Researcher: The target, a DUF4442 domain-containing protein from Parvularculaceae, has this sequence: MDAREMVKASMVNMVPFARELGVELTEVGDGSAAGRLALNDGIKNHIGTMHAGAMFTLGETVSGGASSGTFAEQLMSIRPLAAQATIRYLKIAKGDLTATAKTSDSGDVLRDRLAADGKVMFTVSVAIMDETGEEVAAMSVDWSVKKL

The starting antibody Fv, with heavy (HC) and light (LC) chains each numbered sequentially, is: VH: QVQLQESGPGLVKPSETLSLTCTVSGGSENSLFIQWGWIRQPPGKGLEWIGSIFVTGTASYNPSLKSRVTISVDTSKNQFSLKMNSMTAADTAVYYCARMAPYIKDSSSPYAYYYIDYWGQGTLVTVSS VL: QSALTQPPSVSGAPGQRVAISCTGSSAKIAAGSAFHWYQQLPRTAPKLLIYGDDERASGVPDRFSGSQSGTSASLVITGLQPEDEADYFCQSEEDRRLIYVFGTGTKVTVL

Backbone model:
Amino acid sequence: MDAREMVKASMVNMVPFARELGVELTEVGDGSAAGRLALNDGIKNHIGTMHAGAMFTLGETVSGGASSGTFAEQLMSIRPLAAQATIRYLKIAKGDLTATAKTSDSGDVLRDRLAADGKVMFTVSVAIMDETGEEVAAMSVDWSVKKL
Amino acid sequence: QVQLQESGPGLVKPSETLSLTCTVSGGSENSLFIQWGWIRQPPGKGLEWIGSIFVTGTASYNPSLKSRVTISVDTSKNQFSLKMNSMTAADTAVYYCARMAPYIKDSSSPYAYYYIDYWGQGTLVTVSS
Amino acid sequence: QSALTQPPSVSGAPGQRVAISCTGSSAKIAAGSAFHWYQQLPRTAPKLLIYGDDERASGVPDRFSGSQSGTSASLVITGLQPEDEADYFCQSEEDRRLIYVFGTGTKVTVL
């Protein structure tokens, strides 16, 4: 079983809030991930569109997929933590959302820094798109990963 | 290979709390994605999943029991535990601990499906005055 | 009411074929869900028999086979032997809720 396929299929099961909202990871790569969140009654705001908190949760979860995908072969020996995040809400979202995430450096660079220093900090950039293809939010999530 | 052993009291008084511990041995590599579970079986009856937990501390519970069940994990002792409040005679059962492994049906599946690859021997818990 | 229903018993003579159904509630079990099977010999703990619909656990003879369709599954034992006399339970999960459900159980009797 490929380690990144396991992150894709199982990571959300370990994040009760994300799972409750219906967040799904659709791709997990080396320093990258993608996910989706279908609009449903439980995550609507007062005007019937995607709640801003649900958008944040989608983006943060997908950023965690990119981080976990980078370190997929050593997940039991590290402690990952999202240290800070910023989000800009750009447009009112229409319907279902998708998110794509990418780490600030290549996975090789990040893994080398972790091996050399026992810790690494990096940023994951997230683009959130609606079903019309418009970018509706942009996120930056700072991750801290430390060897146990 | 992996072995699981339940320990705890075999007799509990009505309204009191059941506390069981499962000790894991056998030296198998644990994945972050393994769940550790509790299942029970009333005498002569079927199997009921009580709940399960990831080593991260994220737990899931049978909705019919959720209000009175807590599962926890202690990785330093290779143990996980079950606490069940407000025990009644209907809770008399053999209690099993279990290791639950993920199965990915195909690459488009959004979630892993879980099965039990190792069972404990079971411990009978009787609820009686 | 269980989300997974099995016949209470099935029987067959040595060498025969028996089939055990596991019928899932369409309200609770998603189409295409994975099903797993456990064998429980008298006075013992259950053990894994089949996982992922049709994958045999280590040491399980190929006379045991499983299949899945829709919200339901089936376990087939060919060449029935006296040691196959046991209780059999299917297991799956409720749709996307991490809620695991066992079937009602089937006693296999070898005549």
């Amino acid at each position: 079983m490929d380690a990144r396929e396991m992150v894709k299929a199982s990571m959300v099961n370990m994040v009760p809030f994300a799972r409750e909202l219906g967040v799904e990871l659709t791709e997990v790569g080396d320093g990258s991930a993608a996910g989706r969140l279908a609009l449903n009654d439980g995550i609507k705001n007062h005007i019937g569109t995607m709640h801003a908190g649900a958008m944040f949760t989608l983006g943060e979860t997908v950023s965690g997929g990119a981080s976990s995908g980078t370190f997929a072969e050593q997940l039991m020996s590290i402690r990952p933590l999202a240290a800070q995040a910023t989000i800009r809400y750009l447009k009112i979202a229409k319907g279902d959302l998708t998110a794509t995430a990418k780490t600030s450096d290549s996975g090789d660079v990040l893994r080398d820094r972790l091996a050399a220093d026992g810790k690494v900090m990096f940023t994951v950039s997230v683009a959130i798109m609606d079903e019309t293809g418009e970018e509706v939010a942009a996120m930056s999530v700072d991750w801290s990963v430390k060897k146990l | 290979q992996v072995q699981l052993q339940e320990s705890g009291p075999g007799l509990v008084k009505p309204s009191e709390t059941l506390s069981l511990t499962c000790t894991v041995s056998g030296g198998s590599e644990n994945s972050l994605f393994i769940q550790w579970g509790w299942i029970r079986q009333p005498p002569g009856k079927g199997l009921e999943w009580i709940g399960s937990i990831f080593v991260t501390g994220t737990a899931s519970y049978n909705p019919s029991l959720k209000s009175r069940v807590t599962i926890s994990v202690d990785t330093s002792k290779n143990q996980f535990s079950l606490k069940m409040n407000s025990m009644t005679a209907a809770d008399t059962a053999v209690y099993y601990c279990a290791r639950m492994a993920p199965y990915i049906k195909d690459s488009s599946s959004p979630y892993a499906y879980y099965y039990i690859d190792y069972w404990g021997q079971g411990t009978l818990v009787t609820v009686s005055s | 009411q269980s989300a997974l229903t099995q016949p209470p018993s099935v029987s067959g003579a040595p060498g025969q074929r028996v089939a055990i159904s596991c019928t899932g509630s369409s309200a609770k079990i998603a189409a295409g869900s994975a099903f797993h099977w456990y064998q429980q010999l008298p006075r013992t703990a259950p053990k894994l028999l089949i996982y992922g619909d049709d994958e045999r656990a280590s040491g399980v003879p190929d006379r045991f086979s499983g299949s899945q369709s829709g919200t339901s599954a089936s376990l087939v034992i060919t060449g029935l032997q006296p040691e196959d006399e046991a209780d059999y339970f299917c297991q799956s999960e409720e749709d996307r809720r991490l809620i695991y459900v066992f079937g009602t159980g089937t006693k296999v009797t070898v005549l």

Where does it sit?

Modeller: Mainly on the target's N-terminal helical region, reaching strand residue Glu24 and loop residues Leu75 and Met76. The first two HC loops cover a methionine-rich patch, while the third runs past target Ala9. All structures and outcomes here are computed, with nothing measured.

Researcher: Take HC alanine 59 to proline with HC isoleucine 104 to glutamate. Ala59 has no lasting contact, while Ile104 rests on target Met1, Met6 and Ala9. Is the variant a predicted upgrade or downgrade?

Modeller: An upgrade, and it becomes the baseline. Pro59 stays clear of the target. Glu104 lies against target Met1, Glu5 and Ala9, putting like charges together. These contacts don't explain the gain, and either replacement could be responsible.

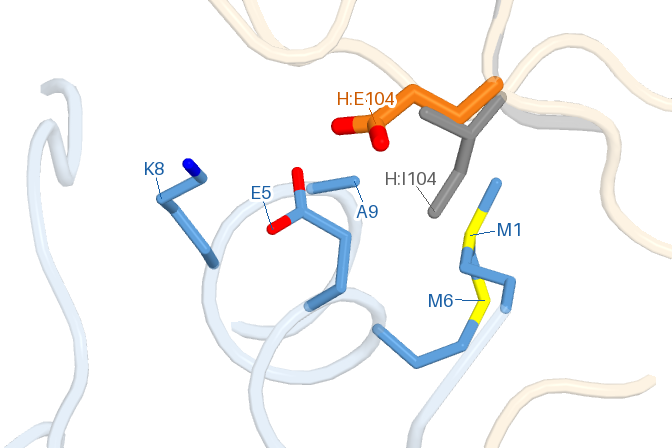
HC isoleucine 104 to glutamate near target Met1, Glu5 and Ala9, with the old side chain gray, the new one orange and target residues blue. Each close-up shows one of several predicted models, with close polar atoms joined by dashes; the text follows the consensus of the predictions, so the two can differ.

Researcher: Next come HC phenylalanine 33 to lysine, phenylalanine 54 to leucine and tyrosine 111 to phenylalanine. Phe33 covers target Met6, Val7, Ser10, Met14 and Leu75, Phe54 meets Asn13 and Met14, and Tyr111 grazes Ala9 and Asn13. Is modelled binding tighter, looser or the same?

Modeller: Far looser, with no reliable pose. Burying lysine's charge in a greasy patch is a plausible cause, though the other replacements may contribute.

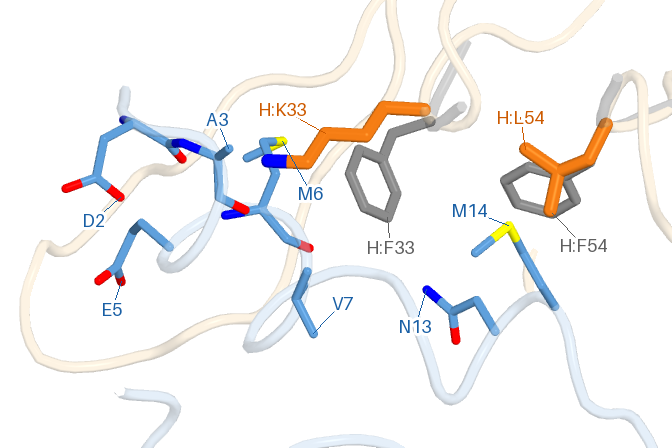
HC phenylalanine 33 to lysine and phenylalanine 54 to leucine, overlaid on the baseline pose near target Met6, Val7, Asn13 and Met14.

Researcher: Consider HC phenylalanine 54 to tyrosine, HC proline 110 to arginine and LC leucine 98 to glycine. On the target, Phe54 touches Asn13 and Met14, Pro110 touches Lys8 and Ala9, and Leu98 touches Asn13 and Arg19. Does the variant lose predicted affinity?

Modeller: Yes, heavily, and its placement is uncertain. Arginine may be too long or too positive beside target Lys8, but its effect isn't isolated.

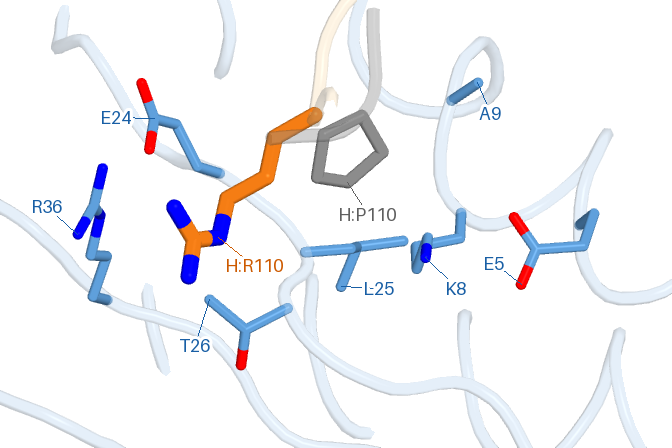
HC proline 110 to arginine near target Lys8, Glu24 and Arg36.

Researcher: What about HC serine 107 to glutamate with HC alanine 112 to tyrosine? Ser107's backbone hydrogen-bonds to target Lys8, and Ala112 nestles against target Ala9, bonded backbone to backbone. A predicted upgrade or downgrade?

Modeller: A large downgrade, without a trustworthy pose. Backbones that close probably leave little room for a tyrosine ring.

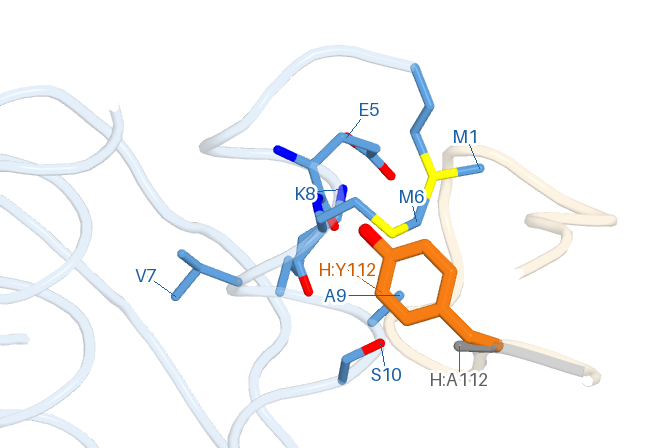
HC alanine 112 to tyrosine, overlaid on the baseline pose near target Met6, Ala9 and Ser10.

Researcher: Give a verdict on HC phenylalanine 54 to alanine with HC serine 107 to tryptophan. The ring contacts target Asn13 and Met14, and the serine bonds to target Lys8. What is expected?

Modeller: Much looser binding, and no settled pose. Alanine removes most of the surface available to target Met14, while tryptophan may crowd its own loop.

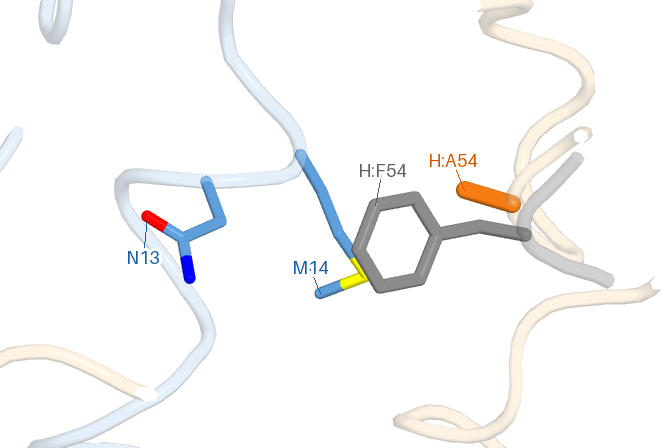
HC phenylalanine 54 to alanine beside target Asn13 and Met14.

Researcher: Now HC valine 55 to threonine, HC serine 107 to aspartate and LC arginine 96 to isoleucine. Val55 brushes target Met76, Ser107 bonds to target Lys8, and Arg96 skims target Arg19. Does computed affinity fall?

Modeller: Yes, sharply, and the complex is poorly defined. Adding an acid and removing a base may be unfavorable near target Glu5 and Glu24, but that is conjecture.

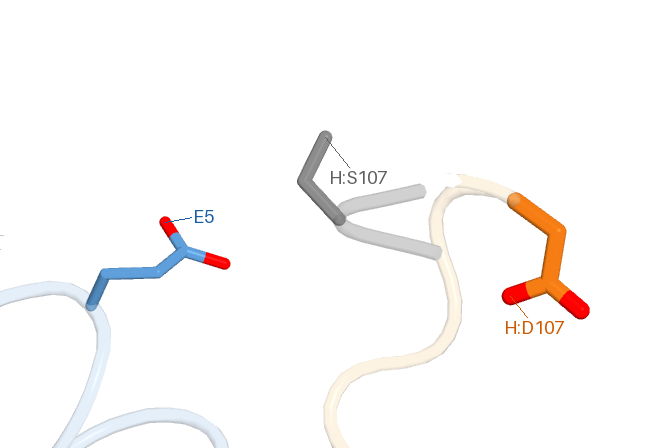
HC serine 107 to aspartate, overlaid on the baseline pose near target Glu5.

Researcher: Take HC leucine 32 to phenylalanine, glutamate 104 to isoleucine and proline 110 to aspartate. On the target, Leu32 covers Met14, Leu75 and Met76, Glu104 meets Met1, Glu5 and Ala9, and Pro110 meets Lys8 and Ala9. Upgrade or downgrade in the prediction?

Modeller: An upgrade, so all three enter the baseline. Phe32 keeps leucine's partners, and Ile104 lies on target Glu5, Met6 and Ala9. A broader nonpolar face and relief of the repulsion with Glu5 may outweigh two apparent costs: Asp110 sits near the acidic target Glu24, and HC Ser107 loses its hydrogen bond.

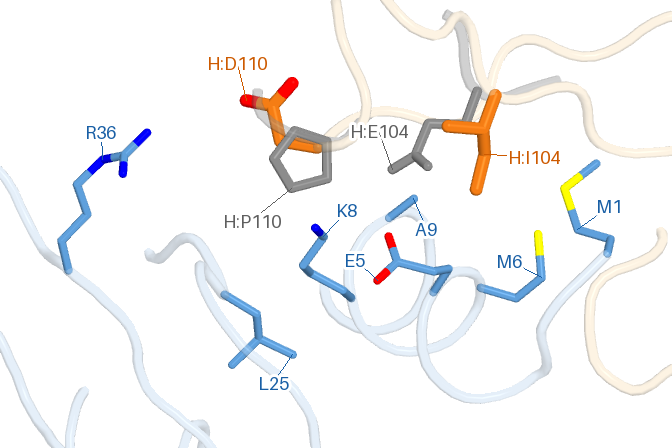
HC glutamate 104 to isoleucine and proline 110 to aspartate near target Glu5, Met6, Lys8 and Ala9.

Researcher: And HC phenylalanine 33 to methionine with HC tyrosine 111 to tryptophan? Phe33 presses on target Met6, Val7, Met14 and Leu75, while Tyr111 lightly touches target Ala9 and Asn13. Is modelled binding tighter, looser or unchanged?

Modeller: Far looser, with no dependable pose. Methionine is still nonpolar, so the patch may need a rigid ring, or tryptophan may simply not fit.

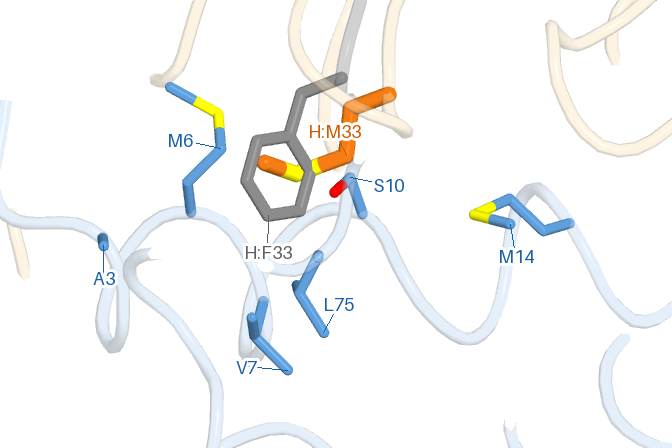
HC phenylalanine 33 to methionine among target Met6, Val7, Met14 and Leu75.

Researcher: Consider HC asparagine 30 to tryptophan with HC aspartate 110 to histidine. Asn30 has no persistent contact, and Asp110 neighbors target Glu24. Is predicted affinity lost?

Modeller: Yes, it drops. Trp30 only grazes target Met76, His110 rests on target Thr26, and HC Val55 settles onto target Met76, while HC Ile104 leaves target Glu5. The like-charge pairing is gone, so the contacts offer no clear explanation.

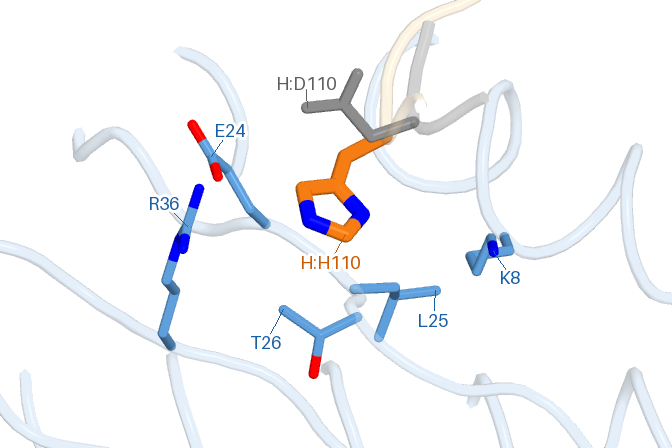
HC aspartate 110 to histidine near target Glu24 and Thr26.

Researcher: Next is HC aspartate 110 to valine with LC leucine 98 to glycine. Asp110 is still beside target Glu24, and Leu98 lies against target Asn13 and Arg19. Is this a computed upgrade or downgrade?

Modeller: An upgrade, and both join the baseline. Val110 fits against target Glu24 and Thr26, while Gly98 hardly reaches target Arg19. HC Ser107 regains its bond to target Lys8, and HC Val55 and Thr56 engage target Met76 and Met14 respectively. HC Thr58 lets go of target Met14, and HC Pro102 of target Met6. A compact, uncharged side chain plausibly suits this strand, though glycine may share the credit.

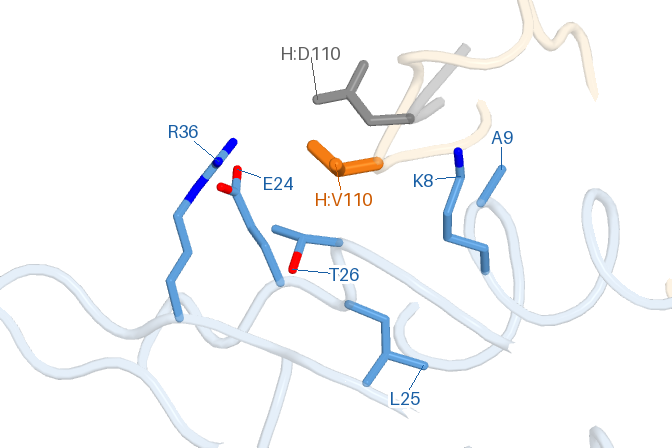
HC aspartate 110 to valine near target Glu24, Leu25 and Thr26.

Researcher: Your verdict on HC asparagine 30 to isoleucine with HC valine 110 to asparagine? Asn30 brushes target Met76, and Val110 sits on target Glu24 and Thr26. What is the predicted binding?

Modeller: Looser. Ile30 gains a firmer contact with target Met76, but Asn110 only skims its surroundings. HC Pro102 and Ala112 gain packing, while HC Thr56 loses target Met14 and HC Tyr111 loses target Arg19. Polar asparagine may fill the space less well than branched valine.

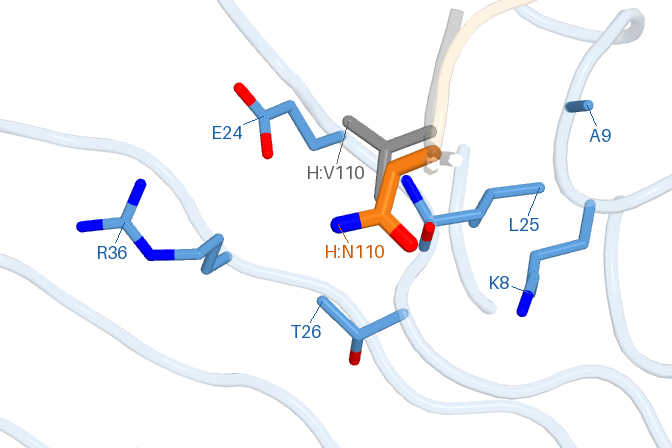
HC valine 110 to asparagine near target Lys8, Glu24 and Thr26.

Researcher: Take HC serine 109 to tyrosine with HC alanine 112 to histidine. Ser109 grazes target Lys8 and Ala9. Ala112 touches target Ser10, and its backbone bonds to Ala9 and Asn13. Does expected affinity suffer?

Modeller: Yes, severely, leaving no credible pose. As with tyrosine, a ring at HC 112 may push the backbones apart, although neither ring appears as a lone replacement.

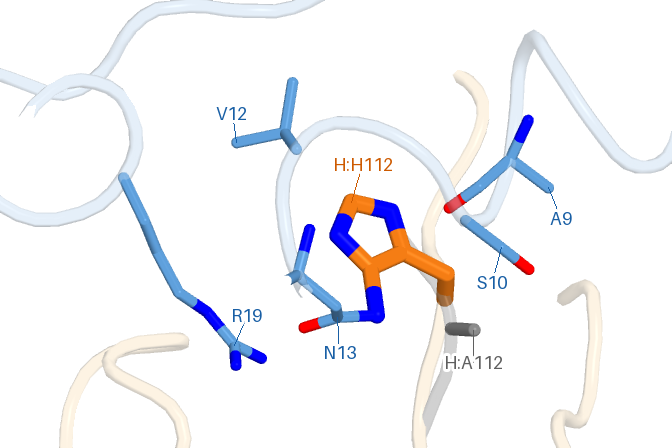
HC alanine 112 to histidine near target Ala9, Ser10 and Asn13.

Researcher: Now HC phenylalanine 54 to tyrosine, isoleucine 104 to proline and serine 107 to lysine. On the target, Phe54 touches Asn13 and Met14, Ile104 covers Met1, Met6 and Ala9, and Ser107 bonds to Lys8. A predicted upgrade or downgrade?

Modeller: A downgrade. Tyr54 and Lys107 preserve those contacts, but Pro104 misses target Met6. HC Tyr111 loses its packing on target Val12 and its hydrogen bond to Asn13, which may outweigh new contacts from HC Phe33 to target Met11 and HC Pro102 to target Met6. A pose survives with both HC Tyr54 and LC Gly98, casting suspicion on HC Arg110 in their earlier combination.

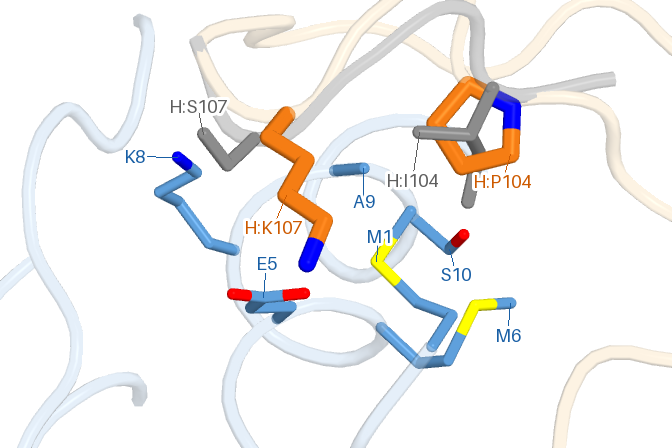
HC isoleucine 104 to proline and serine 107 to lysine near target Met1, Met6, Lys8 and Ala9.

Researcher: What of HC serine 31 to lysine, HC phenylalanine 54 to serine and LC glycine 98 to arginine? Ser31 brushes target Met76, Phe54 lies on target Asn13 and Met14, and Gly98 skims target Arg19. Is modelled binding tighter, looser or the same?

Modeller: Far looser, with no convincing placement. Serine gives up the ring over target Met14, and arginine could repel target Arg19. Either might matter.

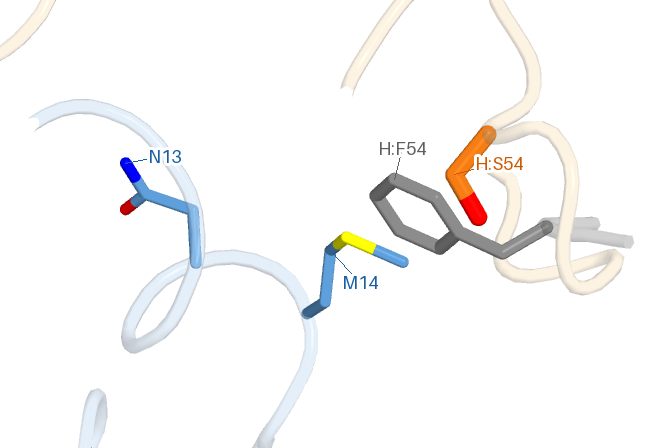
HC phenylalanine 54 to serine beside target Asn13 and Met14.

Researcher: Which design is best overall?

Modeller: The current baseline, with HC Phe32, Pro59 and Val110 and LC Gly98. It is predicted to bind far better than the start, with a well-defined interface: VH: QVQLQESGPGLVKPSETLSLTCTVSGGSENSFFIQWGWIRQPPGKGLEWIGSIFVTGTPSYNPSLKSRVTISVDTSKNQFSLKMNSMTAADTAVYYCARMAPYIKDSSSVYAYYYIDYWGQGTLVTVSS VL: QSALTQPPSVSGAPGQRVAISCTGSSAKIAAGSAFHWYQQLPRTAPKLLIYGDDERASGVPDRFSGSQSGTSASLVITGLQPEDEADYFCQSEEDRRGIYVFGTGTKVTVL

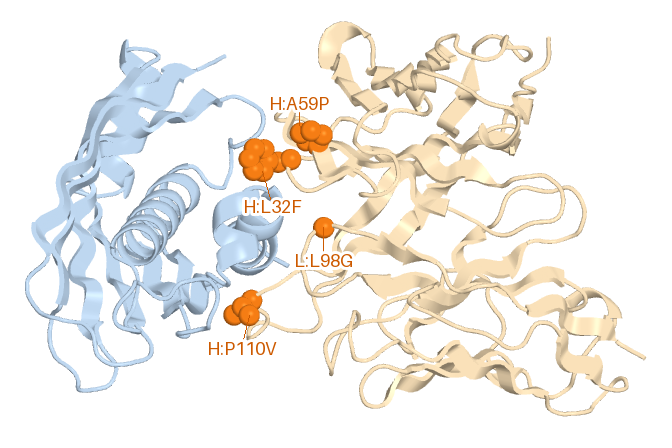
The whole final complex, with the target pale blue, the binder pale orange and side chains differing from the start as orange spheres.

Researcher: What does this target want from a binder?

Modeller: The predictions favor aromatic rings at HC 32, 33 and 54 around target Met14, and isoleucine at HC 104 over target Met1, Met6 and Ala9. They favor small residues at HC 107 and 112, whose backbones bond to the helix, and HC Tyr111 against target Val12, Asn13 and Arg19. At the strand, they favor compact, nonpolar valine at HC 110, with LC Arg96 forming a salt bridge to target Glu24.

They disfavor losing the ring at HC 33 or 54, adding bulk at HC 112, and adding bulk or charge at HC 107. Because every variant combines replacements, each preference remains an inference.